The starting design is a 75-residue minibinder that has no dependable predicted position on its target, the expansin-like CBD domain of Arabidopsis thaliana Expansin-A12. Every structure and binding change described here comes from computation, and none has been measured.

Target sequence: NFNMVMISNVGGGGSVRSVAVRGSKGKTWLQMTRNWGANWQSSGDLRGQRLSFKVTLTDSKTQTFLNVVPSSWWFGQTFSS

Starting binder sequence: MSLLEKFKKVGKLFEEFVRKADKYAKKKGYPTLIQIVQFPGGFIIARSPSKYLFEDEELRKLLDEFKRKAREVLA

The predicted pose of the binder on its target:
């Protein structure tokens, strides 16, 4: 029913301020809600879609990770870009 | 253990992984590494250049240990 991610900034300046996710079928970035610590969630079903993330740090820098998760993603998989 | 409690425990394991990886990456002078893990079925996404996560043996060990412990909790 919803997507949860853990996102952290290792070796860099600032902490993670905000996170958005986008599925490959959509055109709109969905702002995620922080649950606790590094944990973020969004509602909706993103299965079967490539996933992109936009991460904004507390120093206001933004990093976008386009289509870093393939549409065949499944729980427990690890991806890099 | 409820699913929420499992996620909170995995979150604590992730924070431990991040603390260790951050200390090590700063010691090595590595560029910023952003780690993304999605639940259920978490992902690890390293910020470019992603090669450090796979080529540095110590970072790989830390990542693999986190993944192993998280699988045990989520099983």
């Amino acid at each position: 029913n919803f997507n949860m991610v853990m996102i952290s900034n290792v070796g860099g300046g600032g902490s993670v301020r905000s996170v958005a996710v986008r599925g490959s079928k959509g055109k709109t970035w969905l702002q995620m809600t922080r649950n606790w610590g590094a944990n973020w969630q969004s509602s909706g079903d993103l299965r079967g879609q490539r996933l992109s993330f936009k991460v904004t740090l507390t120093d206001s820098k933004t990093q976008t990770f386009l289509n870093v998760v393939p549409s065949s993603w499944w729980f427990g998989q690890t991806f890099s870009s | 253990m409820s699913l929420l409690e499992k996620f909170k425990k995995v979150g604590k394991l992730f924070e431990e992984f991040v603390r260790k990886a951050d200390k090590y990456a700063k010691k090595k002078g590595y560029p910023t590494l952003i780690q993304i893990v999605q639940f259920p079925g978490g992902f690890i996404i390293a910020r470019s250049p992603s090669k450090y996560l796979f080529e540095d043996e110590e970072l790989r060990k830390l990542l693999d240990e986190f993944k192993r412990k998280a699988r045990e909790v989520l099983a």

Each design mutates the best binder so far, called the current lead, and is compared with it.

## Design 1

What happens when P31E and P49S replace two loop prolines?

Predicted affinity decreases, and the starting design remains the current lead. Neither binder can be placed reliably on the target, so contacts offer no explanation.

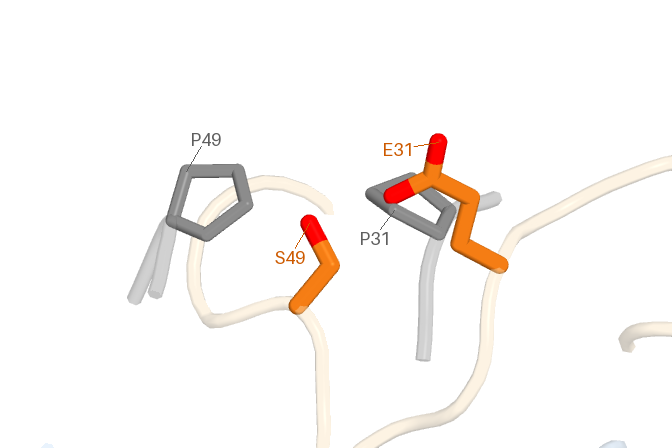
P31E and P49S, with no target residue near enough to draw; close-ups show old side chains in gray, new ones in orange and target residues in blue. The close-ups each come from a single predicted structure, whose polar contacts are dashed; the description keeps to bonds found in a majority of the models.

## Design 2

How does P49S fare alongside Q38V, in the binder's first strand?

Computed binding goes up sharply, making this the current lead. The binder now has a defined position: Val38 forms a backbone hydrogen bond with target Met4, and Ser49 rests against target Gln63. Valine favors strand geometry and may encourage pairing with the target, though neither mutation is tested alone.

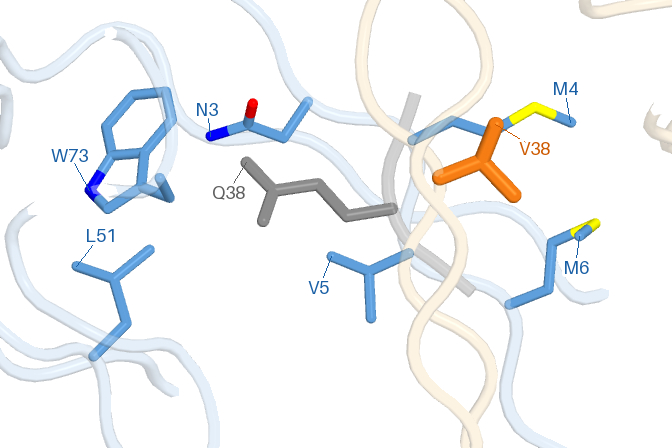
Q38V near target Asn3, Met4, Val5 and Met6.

## Design 3

What does V37Q do one position earlier in that strand?

It is predicted to be severely damaging and is dropped. Binder Val37 lies against target Val5 and Val69, whereas the glutamine variant has no reliable placement. A polar amide probably suits this hydrophobic patch poorly.

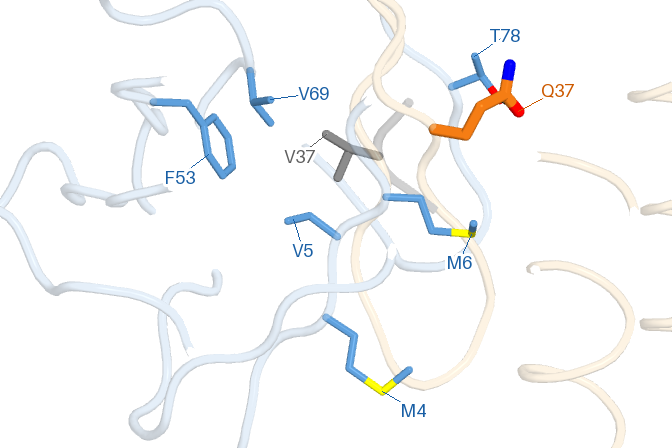
V37Q with target Val5, Phe53 and Val69.

## Design 4

How does the binder's first helix respond to F7M?

Predicted affinity is about the same, so Phe7 stays. Methionine retains the contact with target Met4 and adds target Trp36, while binder Asp22 and Lys26 lose touch with target Val10 and Gly11. Either hydrophobic side chain seems adequate.

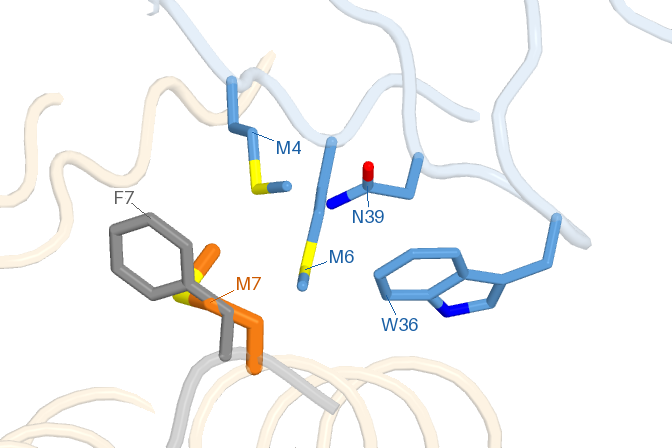
F7M beside target Met4 and Trp36.

## Design 5

What follows from I36V in the first strand and I45W in the second?

The pair is predicted to be tolerated, without a gain, and is not kept. The binder shifts, and position 36 loses its backbone bond and packing with target Met6. Position 45 moves from target Val69 to Val68. New helix contacts, including binder Leu3 with target Gln77 and Thr78, may compensate.

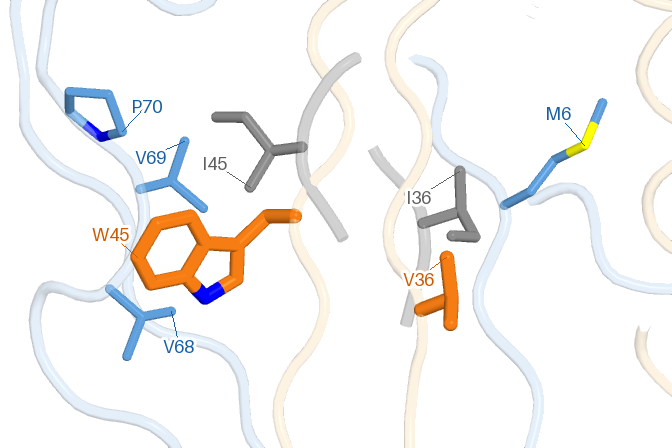
I36V and I45W with target Met6, Val68 and Val69.

## Design 6

What is the effect of Q35L in the first strand with S48P in the second?

Computed binding hardly changes, and the current lead stands. Binder Gln35 lies on target Ile7, Phe53 and Phe65; in the shifted complex, Leu35 instead meets target Val10 and bonds to the backbone of target Ser8. Position 48 only grazes the target either way. The two arrangements appear comparable.

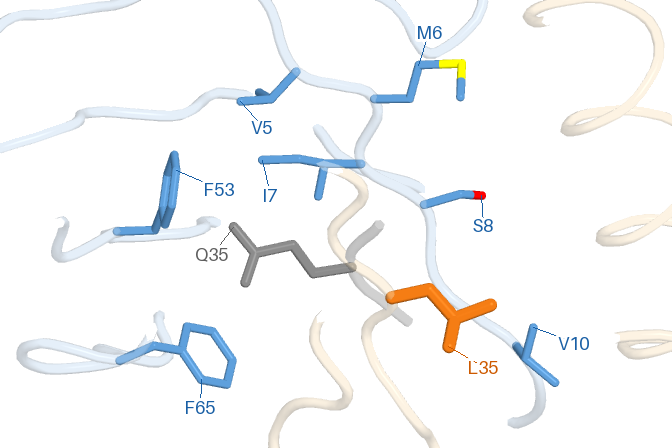
Q35L with target Ile7, Ser8, Val10, Phe53 and Phe65.

## Design 7

How do the helix mutations F7I and K8Y perform?

Predicted affinity holds roughly steady, and neither is retained. Binder Ile7 keeps the contact with target Met4, again suggesting latitude among hydrophobic residues. Tyr8 only brushes target Trp36, which Lys8 leans on, but a new backbone bond from binder Val38 to target Asn3 may offset that.

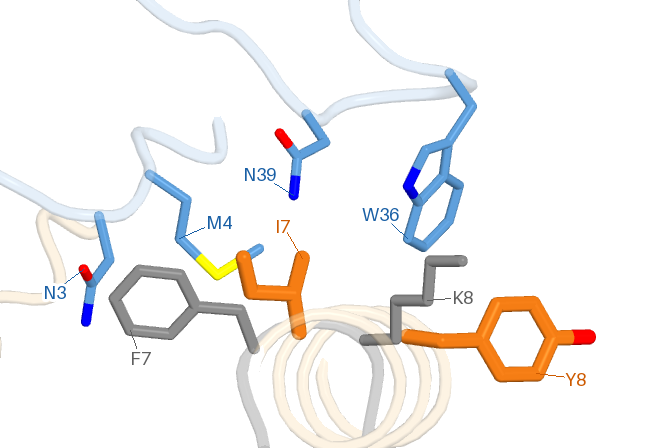
F7I and K8Y near target Met4 and Trp36.

## Design 8

What does T32M do at the beginning of the first strand?

Predicted affinity increases, and this becomes the current lead. Both residues form a backbone hydrogen bond with target Val10, but methionine also packs against it, plausibly through its longer nonpolar side chain. Elsewhere, binder Phe43 picks up target Phe79, Ser80 and Ser81.

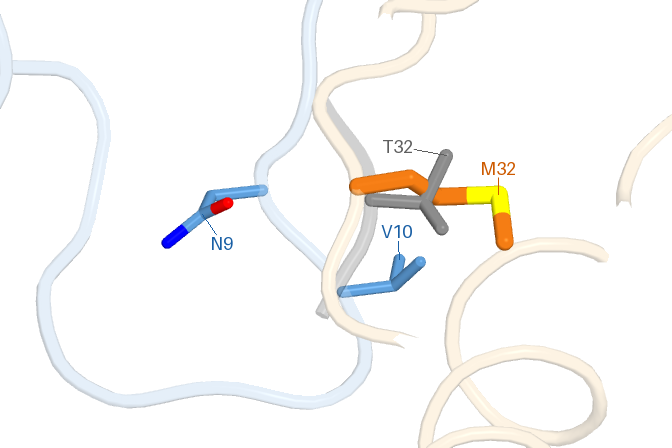
T32M beside target Asn9 and Val10.

## Design 9

What if the first strand carries M32E and V38F?

Computed binding goes down steeply, so both are discarded. Binder Glu32 forms a salt bridge with target Lys61 but gives up target Val10. Binder Phe38 reaches hydrophobic target residues, including Leu51 and Trp73, but loses the backbone bond to Met4. The binder shifts, and the new contacts apparently cannot replace the strand pairing.

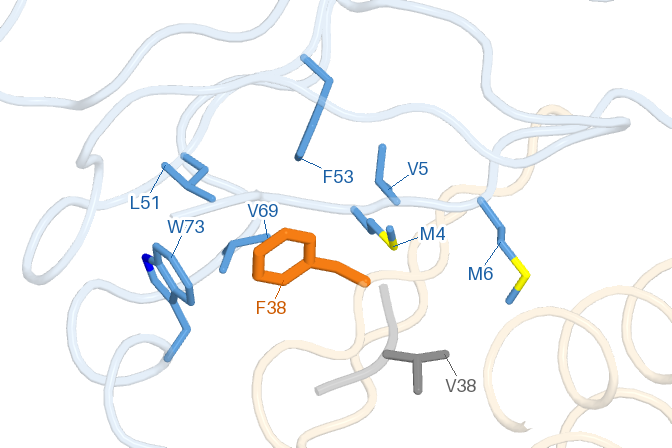
V38F among target Met4, Val5, Leu51, Val69 and Trp73.

## Design 10

How does the strand mutation I34M combine with the loop mutation S49H?

Predicted affinity is far lower, and the current lead is unchanged. Binder Ile34 pairs with the backbone of target Ser8; Met34 loses that bond and reaches target Val55 and Phe65. Position 49 leaves target Gln63 for Phe65 and Val68. Binder Met32 also detaches from target Val10, suggesting that the strand has slipped out of alignment.

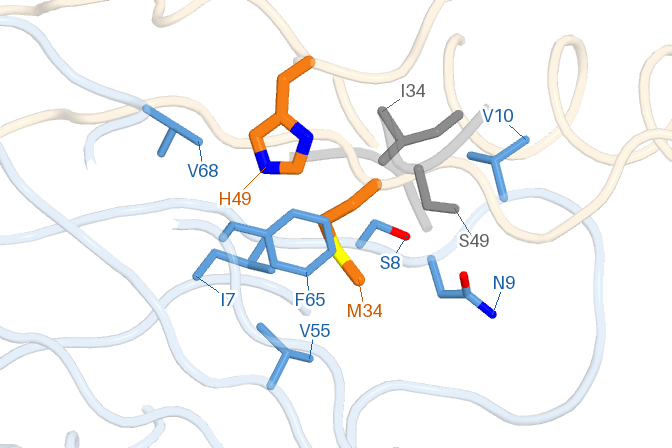
I34M and S49H with target Ser8, Val55, Phe65 and Val68.

## Design 11

What comes of L33T and Q35L, on the same face of the first strand?

Together they are predicted to be advantageous and are carried forward. Binder Thr33 gives up target Ile7 but hydrogen-bonds to Asn9 and still touches Val55, Gln63 and Phe65. Binder Leu35 covers target Ile7, Phe53 and Phe65 as glutamine does, and probably matches their nonpolar character better.

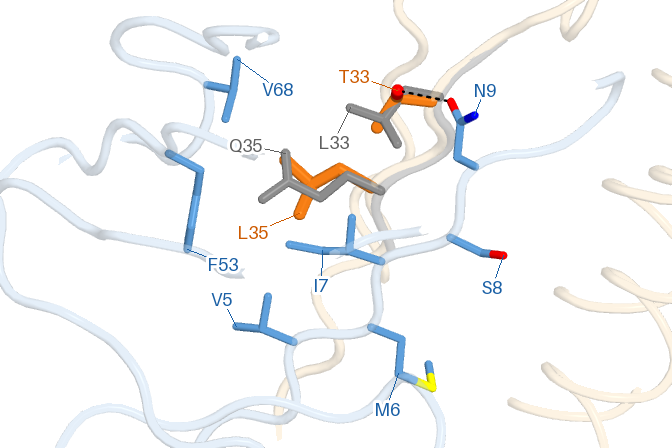
L33T and Q35L near target Ile7, Asn9 and Phe53.

## Design 12

Where do K8E in the helix and M32G in the strand take the design?

Computed binding goes down, and neither is kept. Binder Glu8 largely loses target Trp36. Gly32 preserves the backbone bond to target Val10 but has no side chain to pack there. Either loss could contribute, as could glycine's flexibility.

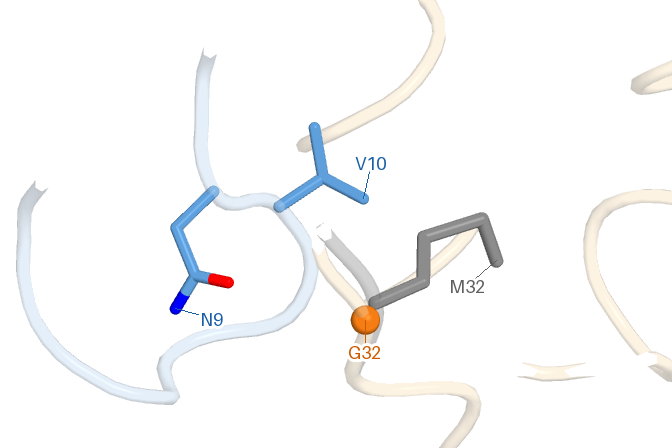
M32G next to target Asn9 and Val10.

## Design 13

What about E15S in the helix with G41L in a loop?

Predicted affinity is essentially unchanged, so the current lead stays. Binder Glu15 only skims target Gly37, leaving little for serine to lose. Unlike glycine, Leu41 reaches target Gln77 and Phe79, but this brings no evident net benefit.

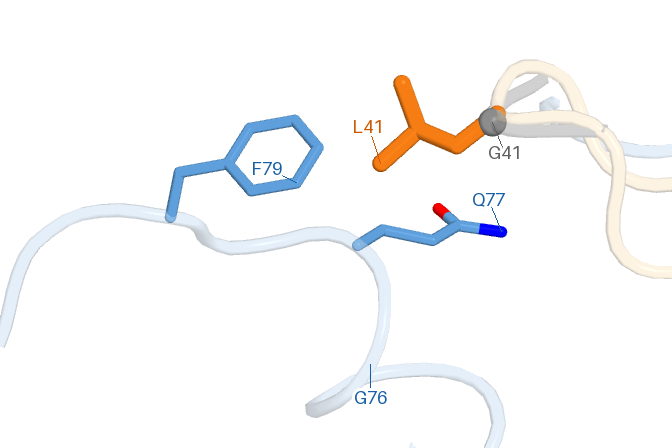
G41L with target Gly76, Gln77 and Phe79.

## Design 14

How does the binder fare with F14V in the helix and P40Y in a loop?

The pair is predicted to be damaging and is set aside. Binder Phe14 spans target Met6, Ile7, Ser8 and Ala38, whereas the smaller valine reaches only Met6. Tyr40 improves on proline's faint contact, bonding to the backbone of target Phe2 and packing on Phe2 and Phe79. The lost helix packing may outweigh those additions.

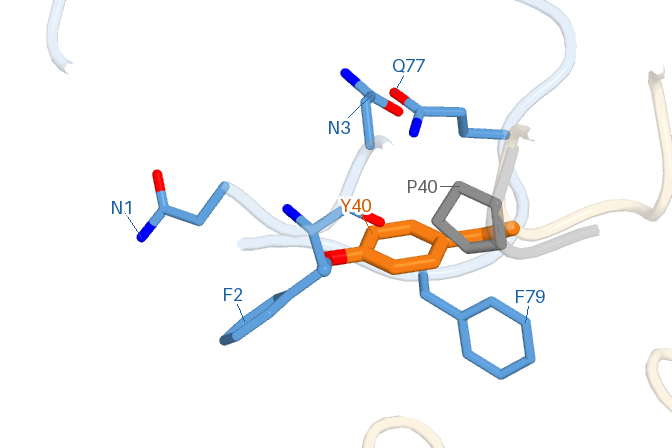
P40Y near target Phe2, Asn3 and Phe79.

## Design 15

What results from K26T in the helix and I34Y in the strand?

Predicted affinity decreases greatly, and both are dropped. Binder Thr26 scarcely reaches target Gly11, where Lys26 rests. Tyr34 keeps the backbone bond to target Ser8 and the contact with Val10, although binder Met32 stops packing on that valine. These modest changes do not fully explain so large a fall.

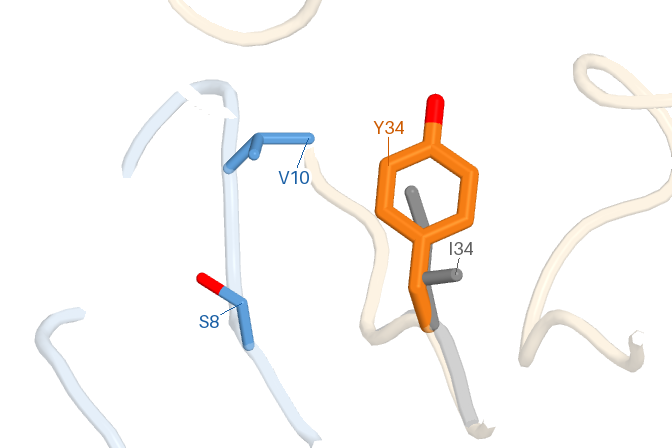
I34Y beside target Ser8 and Val10.

## Design 16

What does P31Y do just before the first strand?

It is predicted to be tolerated but no better, so Pro31 remains. Proline makes only glancing contact, while tyrosine lies against target Asn9, Gly12 and Gly13. This polar, glycine-rich surface may offer an aromatic ring little reward.

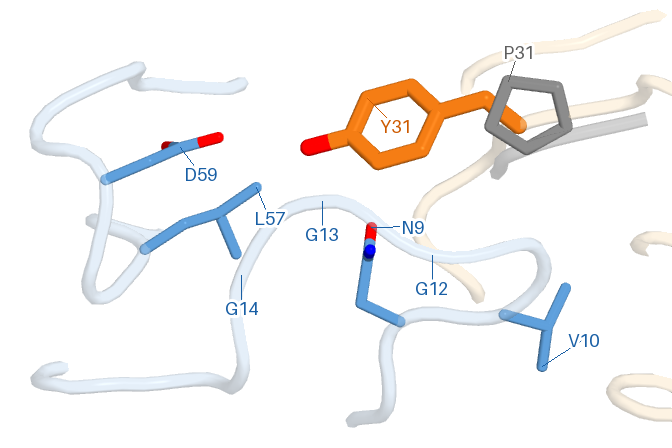
P31Y with target Asn9, Gly12 and Gly13.

## Design 17

What happens when I34L and P40L put leucine in both strand and loop?

Computed binding goes down markedly, and the current lead holds. Binder Leu34 loses the backbone bond to target Ser8 and moves onto a patch including Val55, Leu57 and Phe65, while Leu40 engages target Phe2 and Trp73. Binder Met32 loses its bond to target Val10 as the binder shifts, again suggesting disrupted pairing.

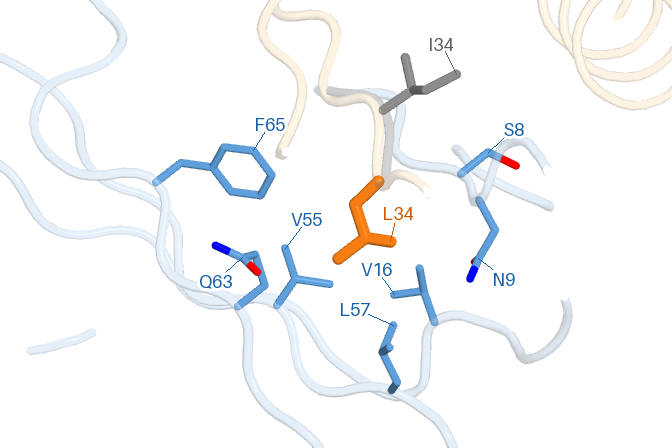
I34L among target Ser8, Val55, Leu57 and Phe65.

## Design 18

What is the effect of T33L, which restores the original strand residue?

Predicted affinity is much the same, and Thr33 stays. Leucine trades the hydrogen bond to target Asn9 for packing on Asn9 and Ile7. Since both residues serve, the gain in design 11 probably owes more to Q35L, whose benefit may be masked in design 6 by S48P or the shift there.

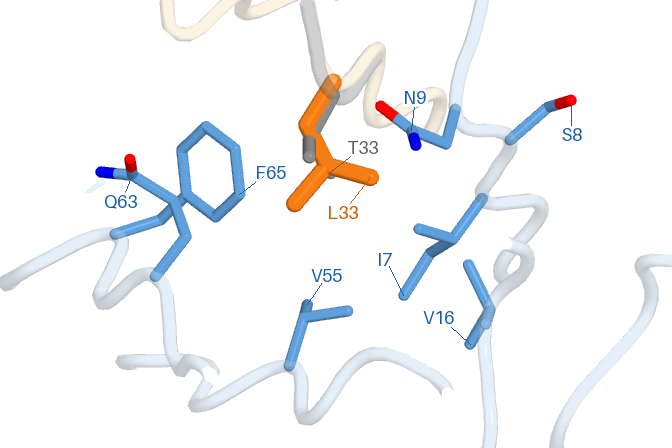
T33L with target Ile7, Asn9, Val55 and Phe65.

## Design 19

How does the loop mutation P40I do by itself?

Predicted affinity is much lower, so Pro40 is retained. Proline sits lightly by target Phe2 and Asn3, whereas isoleucine presses on target Asn3, Val69 and Trp73. The binder moves, and its distant Met32 loses both bonding and packing with target Val10. Proline may hold the loop in a shape that keeps the strand aligned.

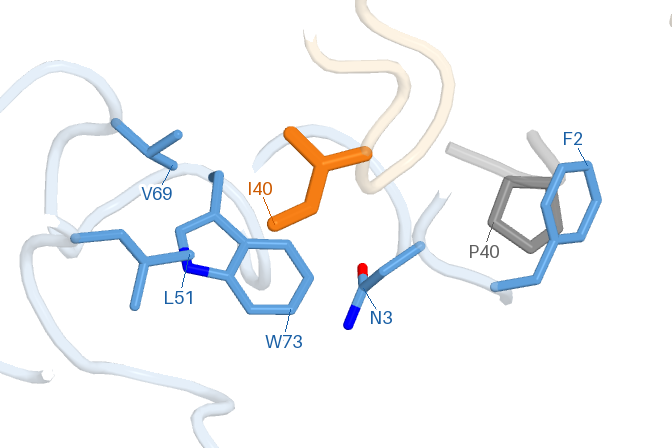
P40I, with the old binder overlaid on the new pose, near target Asn3, Val69 and Trp73.

## The overall best design

Design 11 is the best, carrying T32M, L33T, Q35L, Q38V and P49S. Its predicted affinity is far higher than that of the starting design, and its interface is modelled with moderate confidence.

Final binder sequence: MSLLEKFKKVGKLFEEFVRKADKYAKKKGYPMTILIVVFPGGFIIARSSSKYLFEDEELRKLLDEFKRKAREVLA

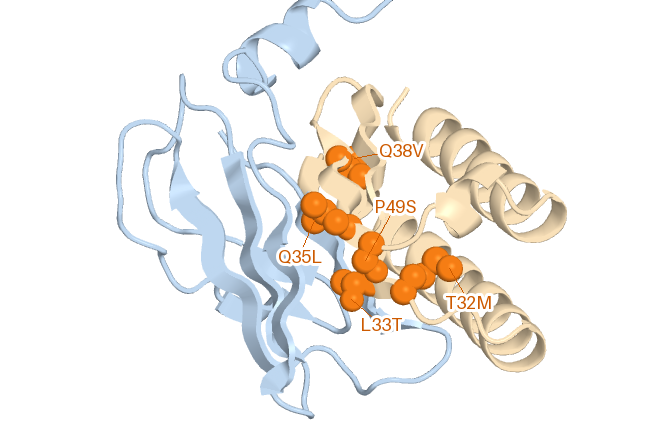
The final complex, with the target in pale blue, the binder in pale orange and side chains that differ from the start as orange spheres.

## What this target wants

The predictions favor a binder strand whose positions 32, 34, 36 and 38 pair with the backbones of target Val10, Ser8, Met6 and Met4, respectively. Methionine suits 32, and the beta-branched isoleucine and valine suit 34 and 38. On the strand's other face, nonpolar Leu35 and Val37 cover target Val5, Ile7, Phe53, Phe65 and Val69, while 33 accepts threonine or leucine.

In the helix, the favored arrangement has a hydrophobic residue at 7 against target Met4 and probably a large one at 14 across target Met6 to Ser8. The loop prefers proline at 40.

The predictions argue against glutamine at 37 and isoleucine at 40. Replacing Ile34, putting glycine or glutamate at 32, and putting phenylalanine at 38 also look unfavorable, though each is tested only with another mutation. Extra contacts at the edges bring little, and keeping the strand paired with target Ser8 and Val10 appears to matter more.